The binder covered a surface of the DUF3892 domain-containing protein from Alcaligenes where strands and neighbouring loops presented aromatic, aliphatic and charged side chains. The binder was a nanobody (VHH) of 115 residues.

Target sequence: MAVSHHMPNDEGPNKNFMRWQMIEVAYVTKDMRRDPYERITHLGGAGWQRSQPDVVQQIEQGQEDYYILLDGIPAKLIVALSRFGAKYLKTELEVEEPHILLSLPSQAG

Starting design: QLQLVESGGGLVQAGGSMRLSCAASRNVSRDSVGWHRQAPGKQRELVAKIFGGSPTYADSVKGRFTISRDNTKNTVYLQMNSLKVEDTAVYYCAALVFRENEDYWGQGTQVTVSS

Here is the predicted structure of the unmutated complex.
């Protein structure tokens, strides 16, 4: 039996088909005036850039898996809650402050 | 090429339990692997997936279903407890392969919950 890498269409024409995606984050843009928990303004990679709140929403909706690459191994991004109640992104490897994520290059361009 | 084979489906009474298995043709420890389901006339929906150290669950199954992965056997499991008639569907194992950004699907296994 061949494994297909496309899904059968759902009912209804014109419905957006949301693909399940693994998205590599290659860079983050930063506002150094902000607290480390909120310092990342956007995340980006090849051909895309999204605000941190938008990435948070996509992860919480369960449709997207975001990751960074550490020595060839993906480290998943997760949504965390700061001690001030703000949602922010970190990797699974960080205890609290997103220092690994903050160490990514600022936009390559 | 990744192949996924589901097993463990069948008929079960409401309130009962069932475990689905998804055998992968190779190691999937770096991939996002999970279960989707499609009831007749409904859109396919995510049930549970595992990527990295923590699983993700649909709200409708939280507390009743548990996904786990045994990387030594290249197998992902879905333990379904407290089954409801509304859980009746074809359950598909699916994987999204790291760096390919392409999904692979099994053929599905029918789960039927009778009242």
């Amino acid at each position: 039996m061949a494994v297909s890498h496309h899904m059968p269409n759902d009912e209804g024409p014109n419905k957006n088909f949301m693909r399940w995606q693994m998205i590599e984050v290659a860079y983050v843009t930063k506002d150094m005036r902000r607290d480390p928990y909120e310092r990342i303004t956007h995340l980006g990679g090849a051909g895309w850039q999204r605000s941190q709140p938008d990435v948070v929403q996509q992860i919480e909706q369960g449709q997207e898996d975001y990751y960074i690459l550490l020595d060839g191994i993906p480290a998943k991004l997760i949504v965390a809650l700061s001690r001030f109640g703000a949602k922010y992104l970190k990797t699974e490897l960080e205890v609290e402050e997103p220092h690994i994520l903050l160490s990514l290059p600022s936009q390559a361009g | 090429q990744l192949q996924l084979v589901e097993s463990g489906g069948g008929l079960v009474q409401a309130g009962g339990s069932m475990r689905l298995s998804c055998a992968a043709s190779r190691n999937v420890s770096r991939d996002s692997v999970g279960w989707h389901r499609q009831a007749p006339g409904k859109q396919r929906e995510l049930v549970a997936k595992i990527f990295g150290g923590s699983p993700t669950y649909a709200d409708s199954v939280k507390g009743r279903f548990t996904i786990s992965r045994d990387n030594t056997k290249n197998t992902v499991y879905l333990q379904m407890n407290s089954l409801k008639v509304e859980d009746t569907a074809v359950y598909y194992c699916a994987a999204l392969v790291f760096r390919e950004n392409e999904d692979y699907w099994g053929q599905g296994t029918q789960v039927t919950v009778s009242s």

All structures and binding effects here were inferred by computation, not measured. Residues are numbered sequentially along each chain, not by an antibody scheme. Each candidate carried one or more swaps in the binder and was compared with the working design, the best variant up to that point.

The first candidate combined Phe51→Ile, Gly52→Asn and Thr56→Arg in CDR2. Phe51 lay against target Met22, Asp65, Tyr67, Pro74 and Lys76, with a backbone hydrogen bond to that lysine, while Gly52 and Thr56 only grazed the target. After these swaps, the binder likely bound far more loosely, and the starting design stayed. No reliable pose emerged. Losing the ring may have mattered, but the three effects could not be separated.

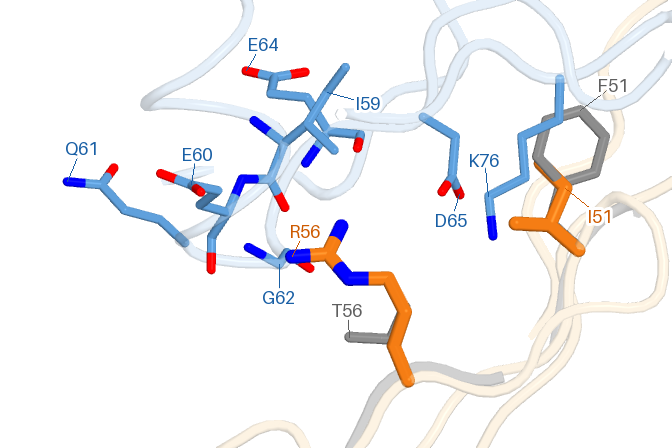
Phe51→Ile and Thr56→Arg overlaid on the earlier pose, with old side chains gray, new ones orange, and target residues, including Gly62, Asp65 and Lys76, blue. Throughout, dashed lines are the polar contacts of just the one model drawn; the discussion ignores those that don't recur across predictions.

Asn101→Trp changed a CDR3 residue that brushed target Arg19 and Met22. The prediction for this swap: a worse binder, which was set aside. Its placement was uncertain, so contacts offered no explanation, though an indole may have been too bulky here.

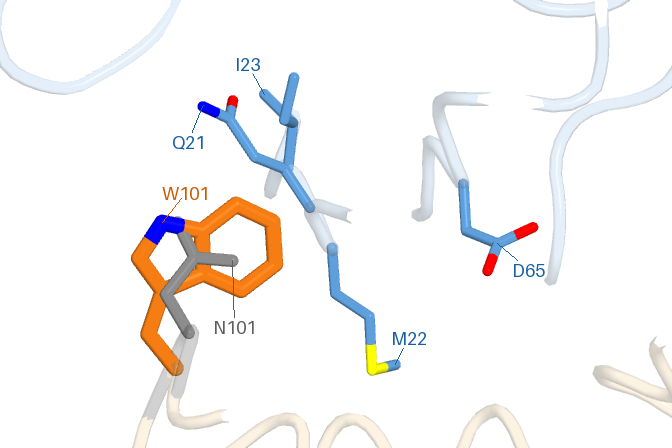
Asn101→Trp overlaid on the earlier pose, near target Gln21, Met22 and Ile23.

Ala95→Asn, Leu96→His and Asp103→Arg came together in CDR3. Leu96 rested on target Trp20, Gln21 and Met22, whereas Ala95 skimmed Trp20 and Asp103 hardly reached target Ser4 and His5. On this prediction, the swaps would leave binding about the same, so they were not kept. In a shifted pose, His96 met target Trp20 and Met22, Arg103 met target Phe17, and both hydrogen-bonded to the Trp20 backbone. Asn95 made no lasting contact. Hydrogen bonds lost by binder Ser32 and Phe51 may have offset the gains.

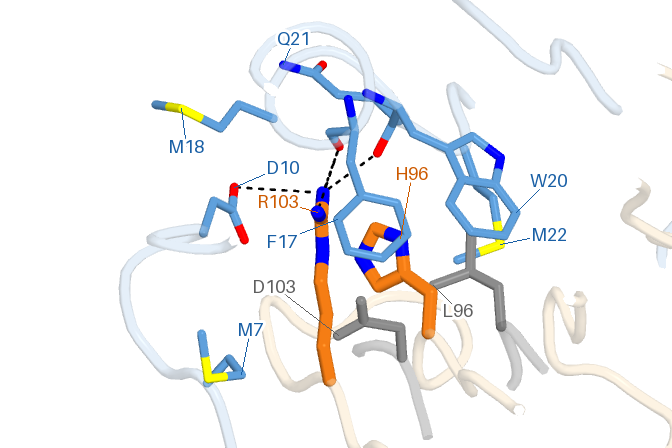
Asp103→Arg and Leu96→His beside target Phe17, Trp20 and Met22.

Ser54→Gln altered a CDR2 residue whose backbone hydrogen-bonded to target Lys76. Here the swap lowered predicted binding and was dropped. No dependable pose was found, leaving only the guess that a longer side chain fitted poorly.

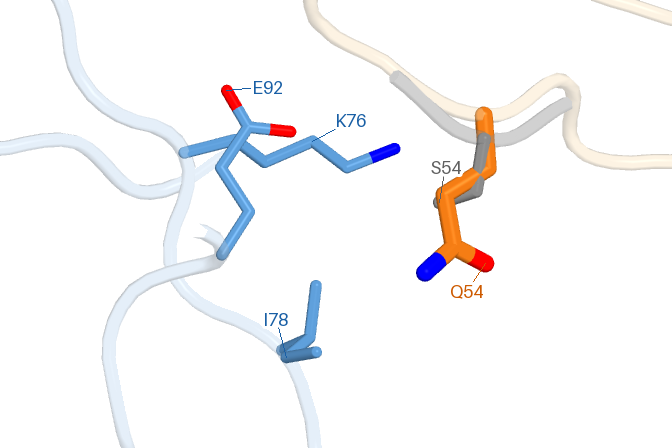
Ser54→Gln near target Lys76, Ile78 and Glu92.

Phe51→Met replaced the ring lying among target Met22, Asp65, Tyr67, Pro74 and Lys76. Once it was introduced, the modelled interaction persisted at about the same strength, and Phe51 was retained. Methionine touched target Met22, Pro74, Ala75 and Lys76. The pose shifted, bringing binder Leu46 onto target Met18 and Trp20 while binder Ser32 lost contacts. A flexible, nonpolar chain could apparently stand in for the ring.

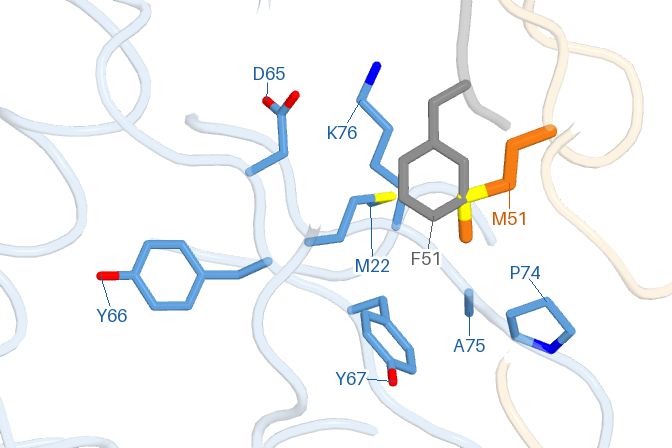
Phe51→Met among target Met22, Tyr67, Pro74 and Lys76.

Phe51→Gln exchanged the same ring, with the same neighbours, for an amide. After this swap, the binder likely bound much more loosely, and Phe51 again stayed. The complex had no trustworthy pose. Since glutamine is close to methionine in size, the cost of burying a polar group was a plausible cause.

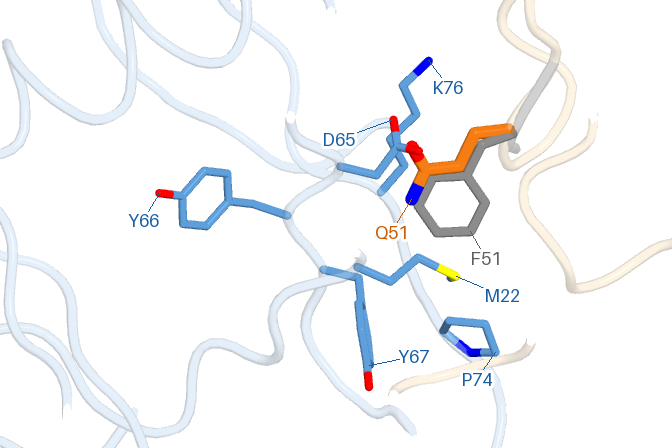
Phe51→Gln overlaid on the earlier pose, among target Met22, Tyr67 and Pro74.

Arg30→Leu, Gly53→Leu and Asp103→Tyr spanned all three CDRs. Arg30 touched target Pro74 and hydrogen-bonded to the backbone of target Gly72, the Gly53 backbone bonded to target Glu92, and Asp103 had only marginal contacts. The computed result: a better binder, which became the working design. In a shifted pose, Leu30 kept the Pro74 contact, and Leu53 added packing against Glu92 while retaining the backbone bond. Tyr103 lay on target Met18 and bonded to the backbone of target Trp20, and binder Ser54 gained hydrogen bonds to Glu92. The added packing and bonds probably helped, though no single swap could be credited.

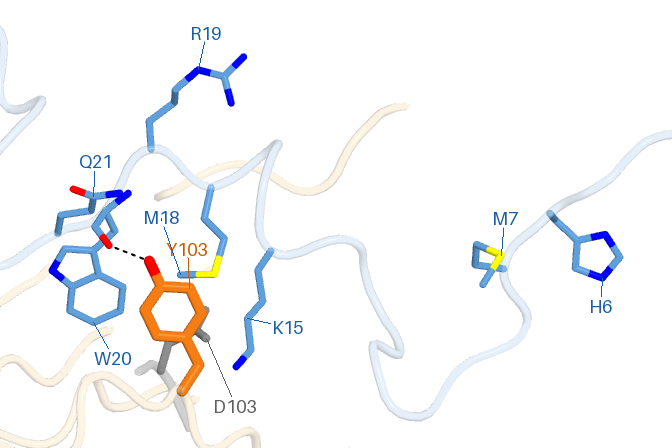
Asp103→Tyr beside target Met18, Arg19 and Trp20.

Ser29→Arg changed a CDR1 residue with no consistent target contact. On this prediction, the swap would make binding essentially no different, and it was left out. Arginine found no steady partner either, suggesting that this position lay outside the interface.

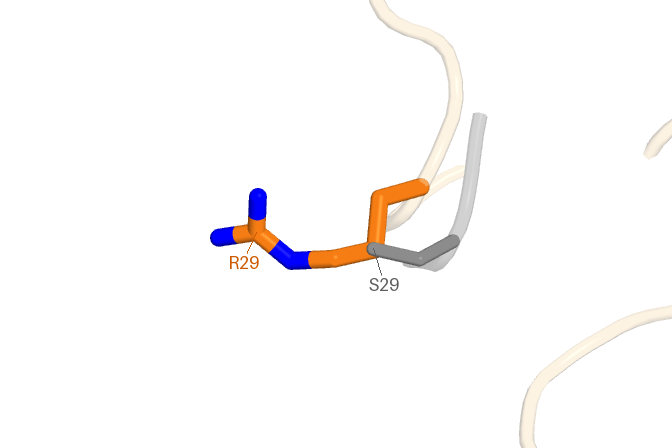
Ser29→Arg, with no target residue close enough to draw.

Phe51→Ile, this time alone, replaced the ring seated on the target patch around Met22, Tyr67 and Pro74. Here the swap sharply lowered expected binding and was rejected. The binder could not be placed reliably. Being nonpolar was evidently insufficient: isoleucine branches close to the backbone and may not have reached where phenylalanine and methionine did.

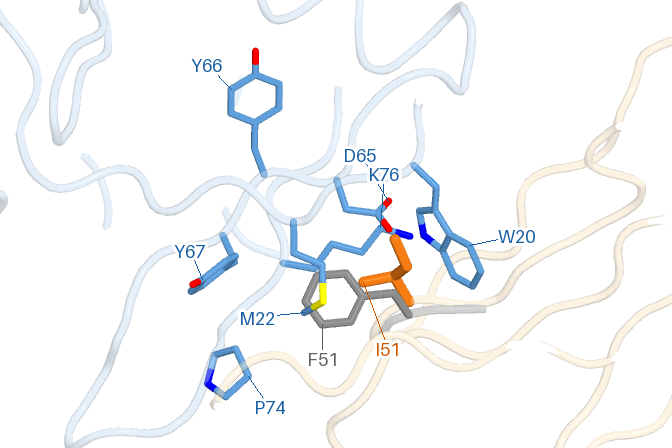
Phe51→Ile overlaid on the earlier pose, among target Met22, Tyr67 and Pro74.

Ser54→Arg replaced a serine that now hydrogen-bonded to target Lys76 and Glu92 through both backbone and side chain. Once it was introduced, the modelled interaction weakened, so serine stayed. Arginine kept only the backbone bond to Lys76 and formed no salt bridge with Glu92. As with glutamine, a long side chain seemed a poor substitute for the compact hydroxyl.

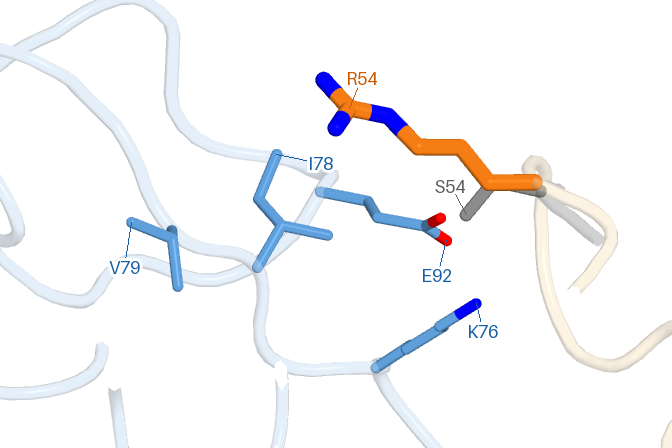
Ser54→Arg near target Lys76, Ile78 and Glu92.

The next candidate carried Ser32→Phe and Val33→Trp in CDR1 with Tyr103→Gln in CDR3. Ser32 hydrogen-bonded to target Trp20 and Asp65 and touched Trp20 and Met22, Val33 grazed Trp20, and Tyr103 engaged target Met18 and Trp20. After these swaps, the binder likely bound far more loosely, and none was kept. No clear pose remained. Crowding near Trp20 and loss of the tyrosine's packing were both possible causes.

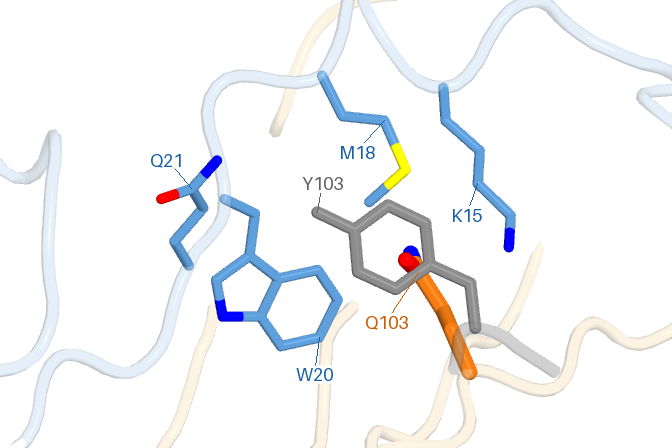
Tyr103→Gln overlaid on the earlier pose, near target Met18 and Trp20.

Gly52→Ser, Leu53→Thr and Ser54→Glu rewrote the stretch facing target Glu92, which Gly52 brushed, Leu53 leaned on and bonded to, and Ser54 held along with target Lys76. The forecast for this trio: a worse binder, not carried forward. Ser52 touched Lys76 and bonded to Glu92, but Thr53 and Glu54 made only faint contact, and binder Phe51 came off target Pro74. Losing the hydrogen bonds at positions 53 and 54, perhaps with repulsion between the glutamates, may have outweighed the gain.

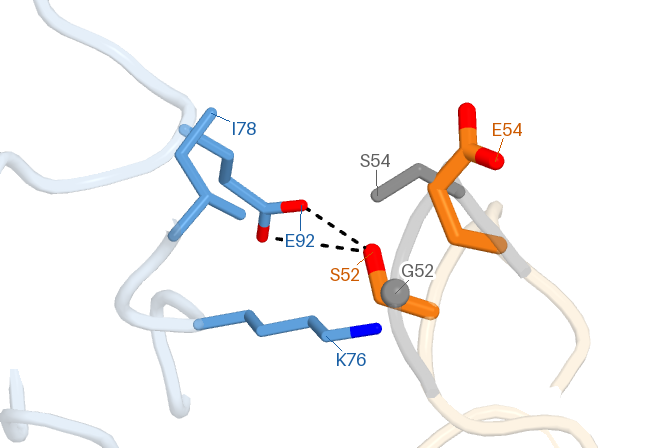
Ser54→Glu and Gly52→Ser near target Lys76, Ile78 and Glu92.

Phe51→Glu put an acid where the ring met target Met22, Asp65, Tyr67, Pro74 and Lys76. On this prediction, the swap would make binding far weaker, and it was discarded. There was no credible pose to inspect, but burying a negative charge among nonpolar groups and beside Asp65 was probably costly.

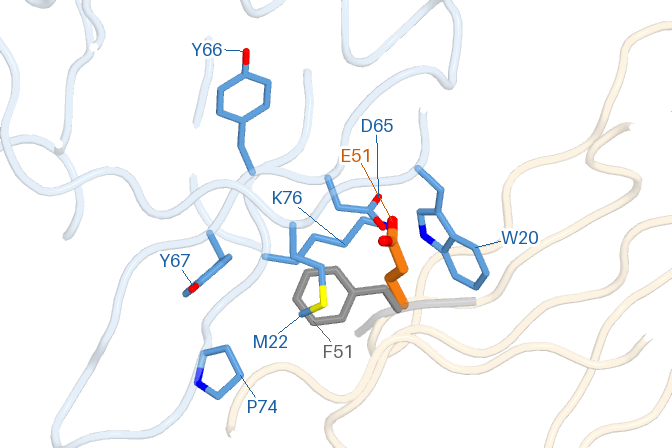
Phe51→Glu overlaid on the earlier pose, among target Met22, Asp65 and Lys76.

Val33→Tyr, Phe98→Trp and Tyr103→Phe were tested together. Val33 skimmed target Trp20, Phe98 in CDR3 nestled against target Met22, Tyr67, Leu69 and Pro74, and Tyr103 held target Met18 and the Trp20 backbone. Here the swaps greatly lowered computed binding, leaving the working design unchanged. The pose was unresolved. Larger rings at 33 or 98 may have fitted badly, or the tyrosine hydroxyl may have been missed.

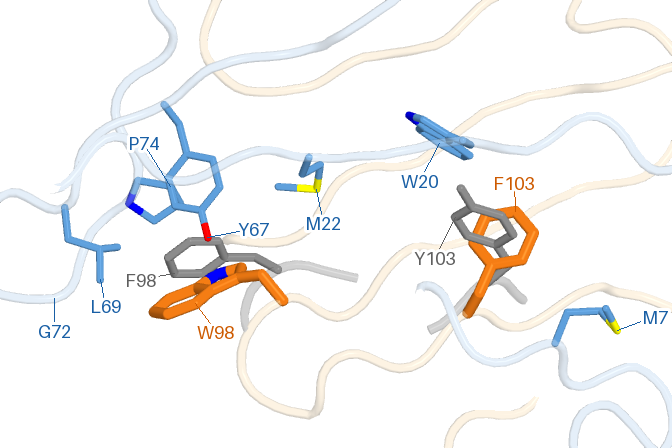
Phe98→Trp and Tyr103→Phe near target Trp20, Met22, Tyr67 and Leu69.

Ser32→Val removed the hydroxyl from a residue that bonded to target Trp20 and Asp65 and sat against Trp20 and Met22. Once it was introduced, the predicted interaction strengthened, and this candidate became the working design. Valine gave up the hydrogen bonds but kept the packing. Binder Leu30, Leu46 and Tyr103 gained contacts with target Ile73, Trp20 and Arg19, respectively. A small nonpolar group seemingly suited the indole and methionine better than a hydroxyl, which must shed water to be buried.

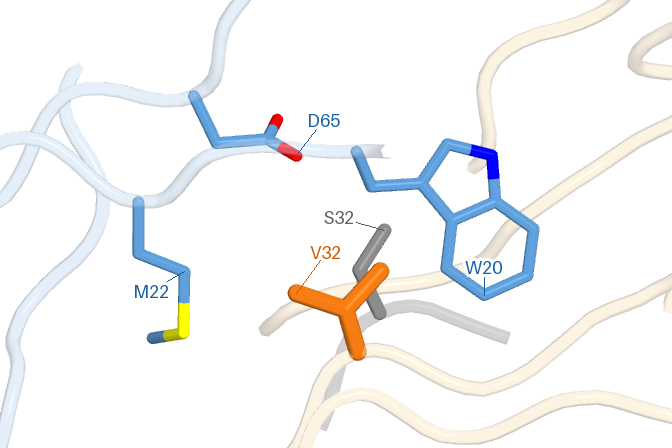
Ser32→Val beside target Trp20, Met22 and Asp65.

Leu96→Val shortened the CDR3 side chain resting on target Trp20, Gln21 and Met22. After this swap, the binder was predicted to bind tighter, and Val96 joined the working design. Valine still touched Trp20 and Met22, while binder Val32 reached target Asp65 and binder Asn101 hydrogen-bonded to the Met22 backbone. The smaller residue may have let its neighbours settle closer.

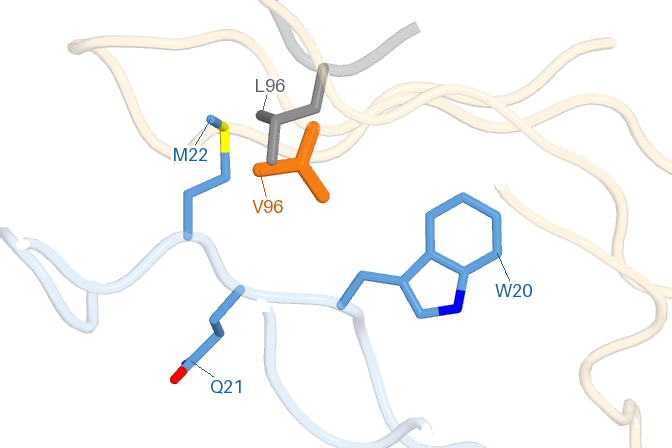
Leu96→Val beside target Trp20, Gln21 and Met22.

Phe51→Gly came with Ala94→Met and Asn101→Met in CDR3. Phe51 covered the target patch around Tyr67 and Pro74, Ala94 touched target Trp20, and Asn101 bonded to the backbone of target Met22. The modelled outcome: a far worse binder, which was not adopted. No convincing pose was obtained. An emptied patch, crowding at Trp20 and a lost hydrogen bond could each have contributed.

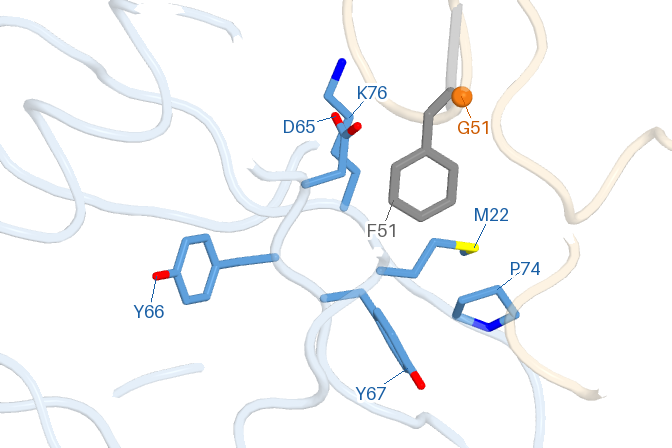
Phe51→Gly overlaid on the earlier pose, among target Met22, Tyr67 and Pro74.

The best design overall carried Arg30→Leu, Ser32→Val, Gly53→Leu, Leu96→Val and Asp103→Tyr. Its predicted binding ranked far above that of the start, with moderate confidence in the modelled interface.

Final design: QLQLVESGGGLVQAGGSMRLSCAASRNVSLDVVGWHRQAPGKQRELVAKIFGLSPTYADSVKGRFTISRDNTKNTVYLQMNSLKVEDTAVYYCAAVVFRENEYYWGQGTQVTVSS

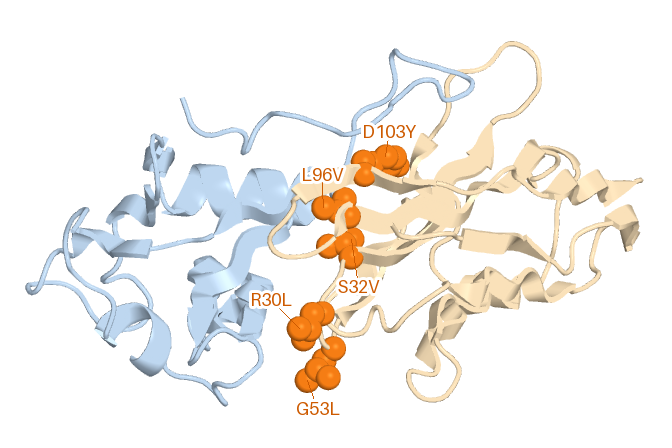
The whole final complex, with the target pale blue, the binder pale orange and side chains that differ from the start as orange spheres.

Taken together, the predictions favored compact nonpolar side chains against target Trp20 and Met22, with valine at binder positions 32 and 96 each helping as a single swap. Binder Ala94 and framework His36 and Leu46 also lined Trp20, as did binder Lys49, which formed a salt bridge with target Asp65. Binder Phe51 and Phe98 covered target Met22, Tyr67 and Pro74. Position 51 called for phenylalanine or methionine, and position 54 for serine, hydrogen-bonding to target Lys76 and Glu92. Binder Leu30, Leu53 and Tyr103 were favored as a set.

The predictions argued against isoleucine, glutamine or glutamate at binder position 51, long side chains at 54 and tryptophan at 101. Extra bulk at 32, 33, 94 or 98 also looked best avoided, although that evidence came only from combined swaps.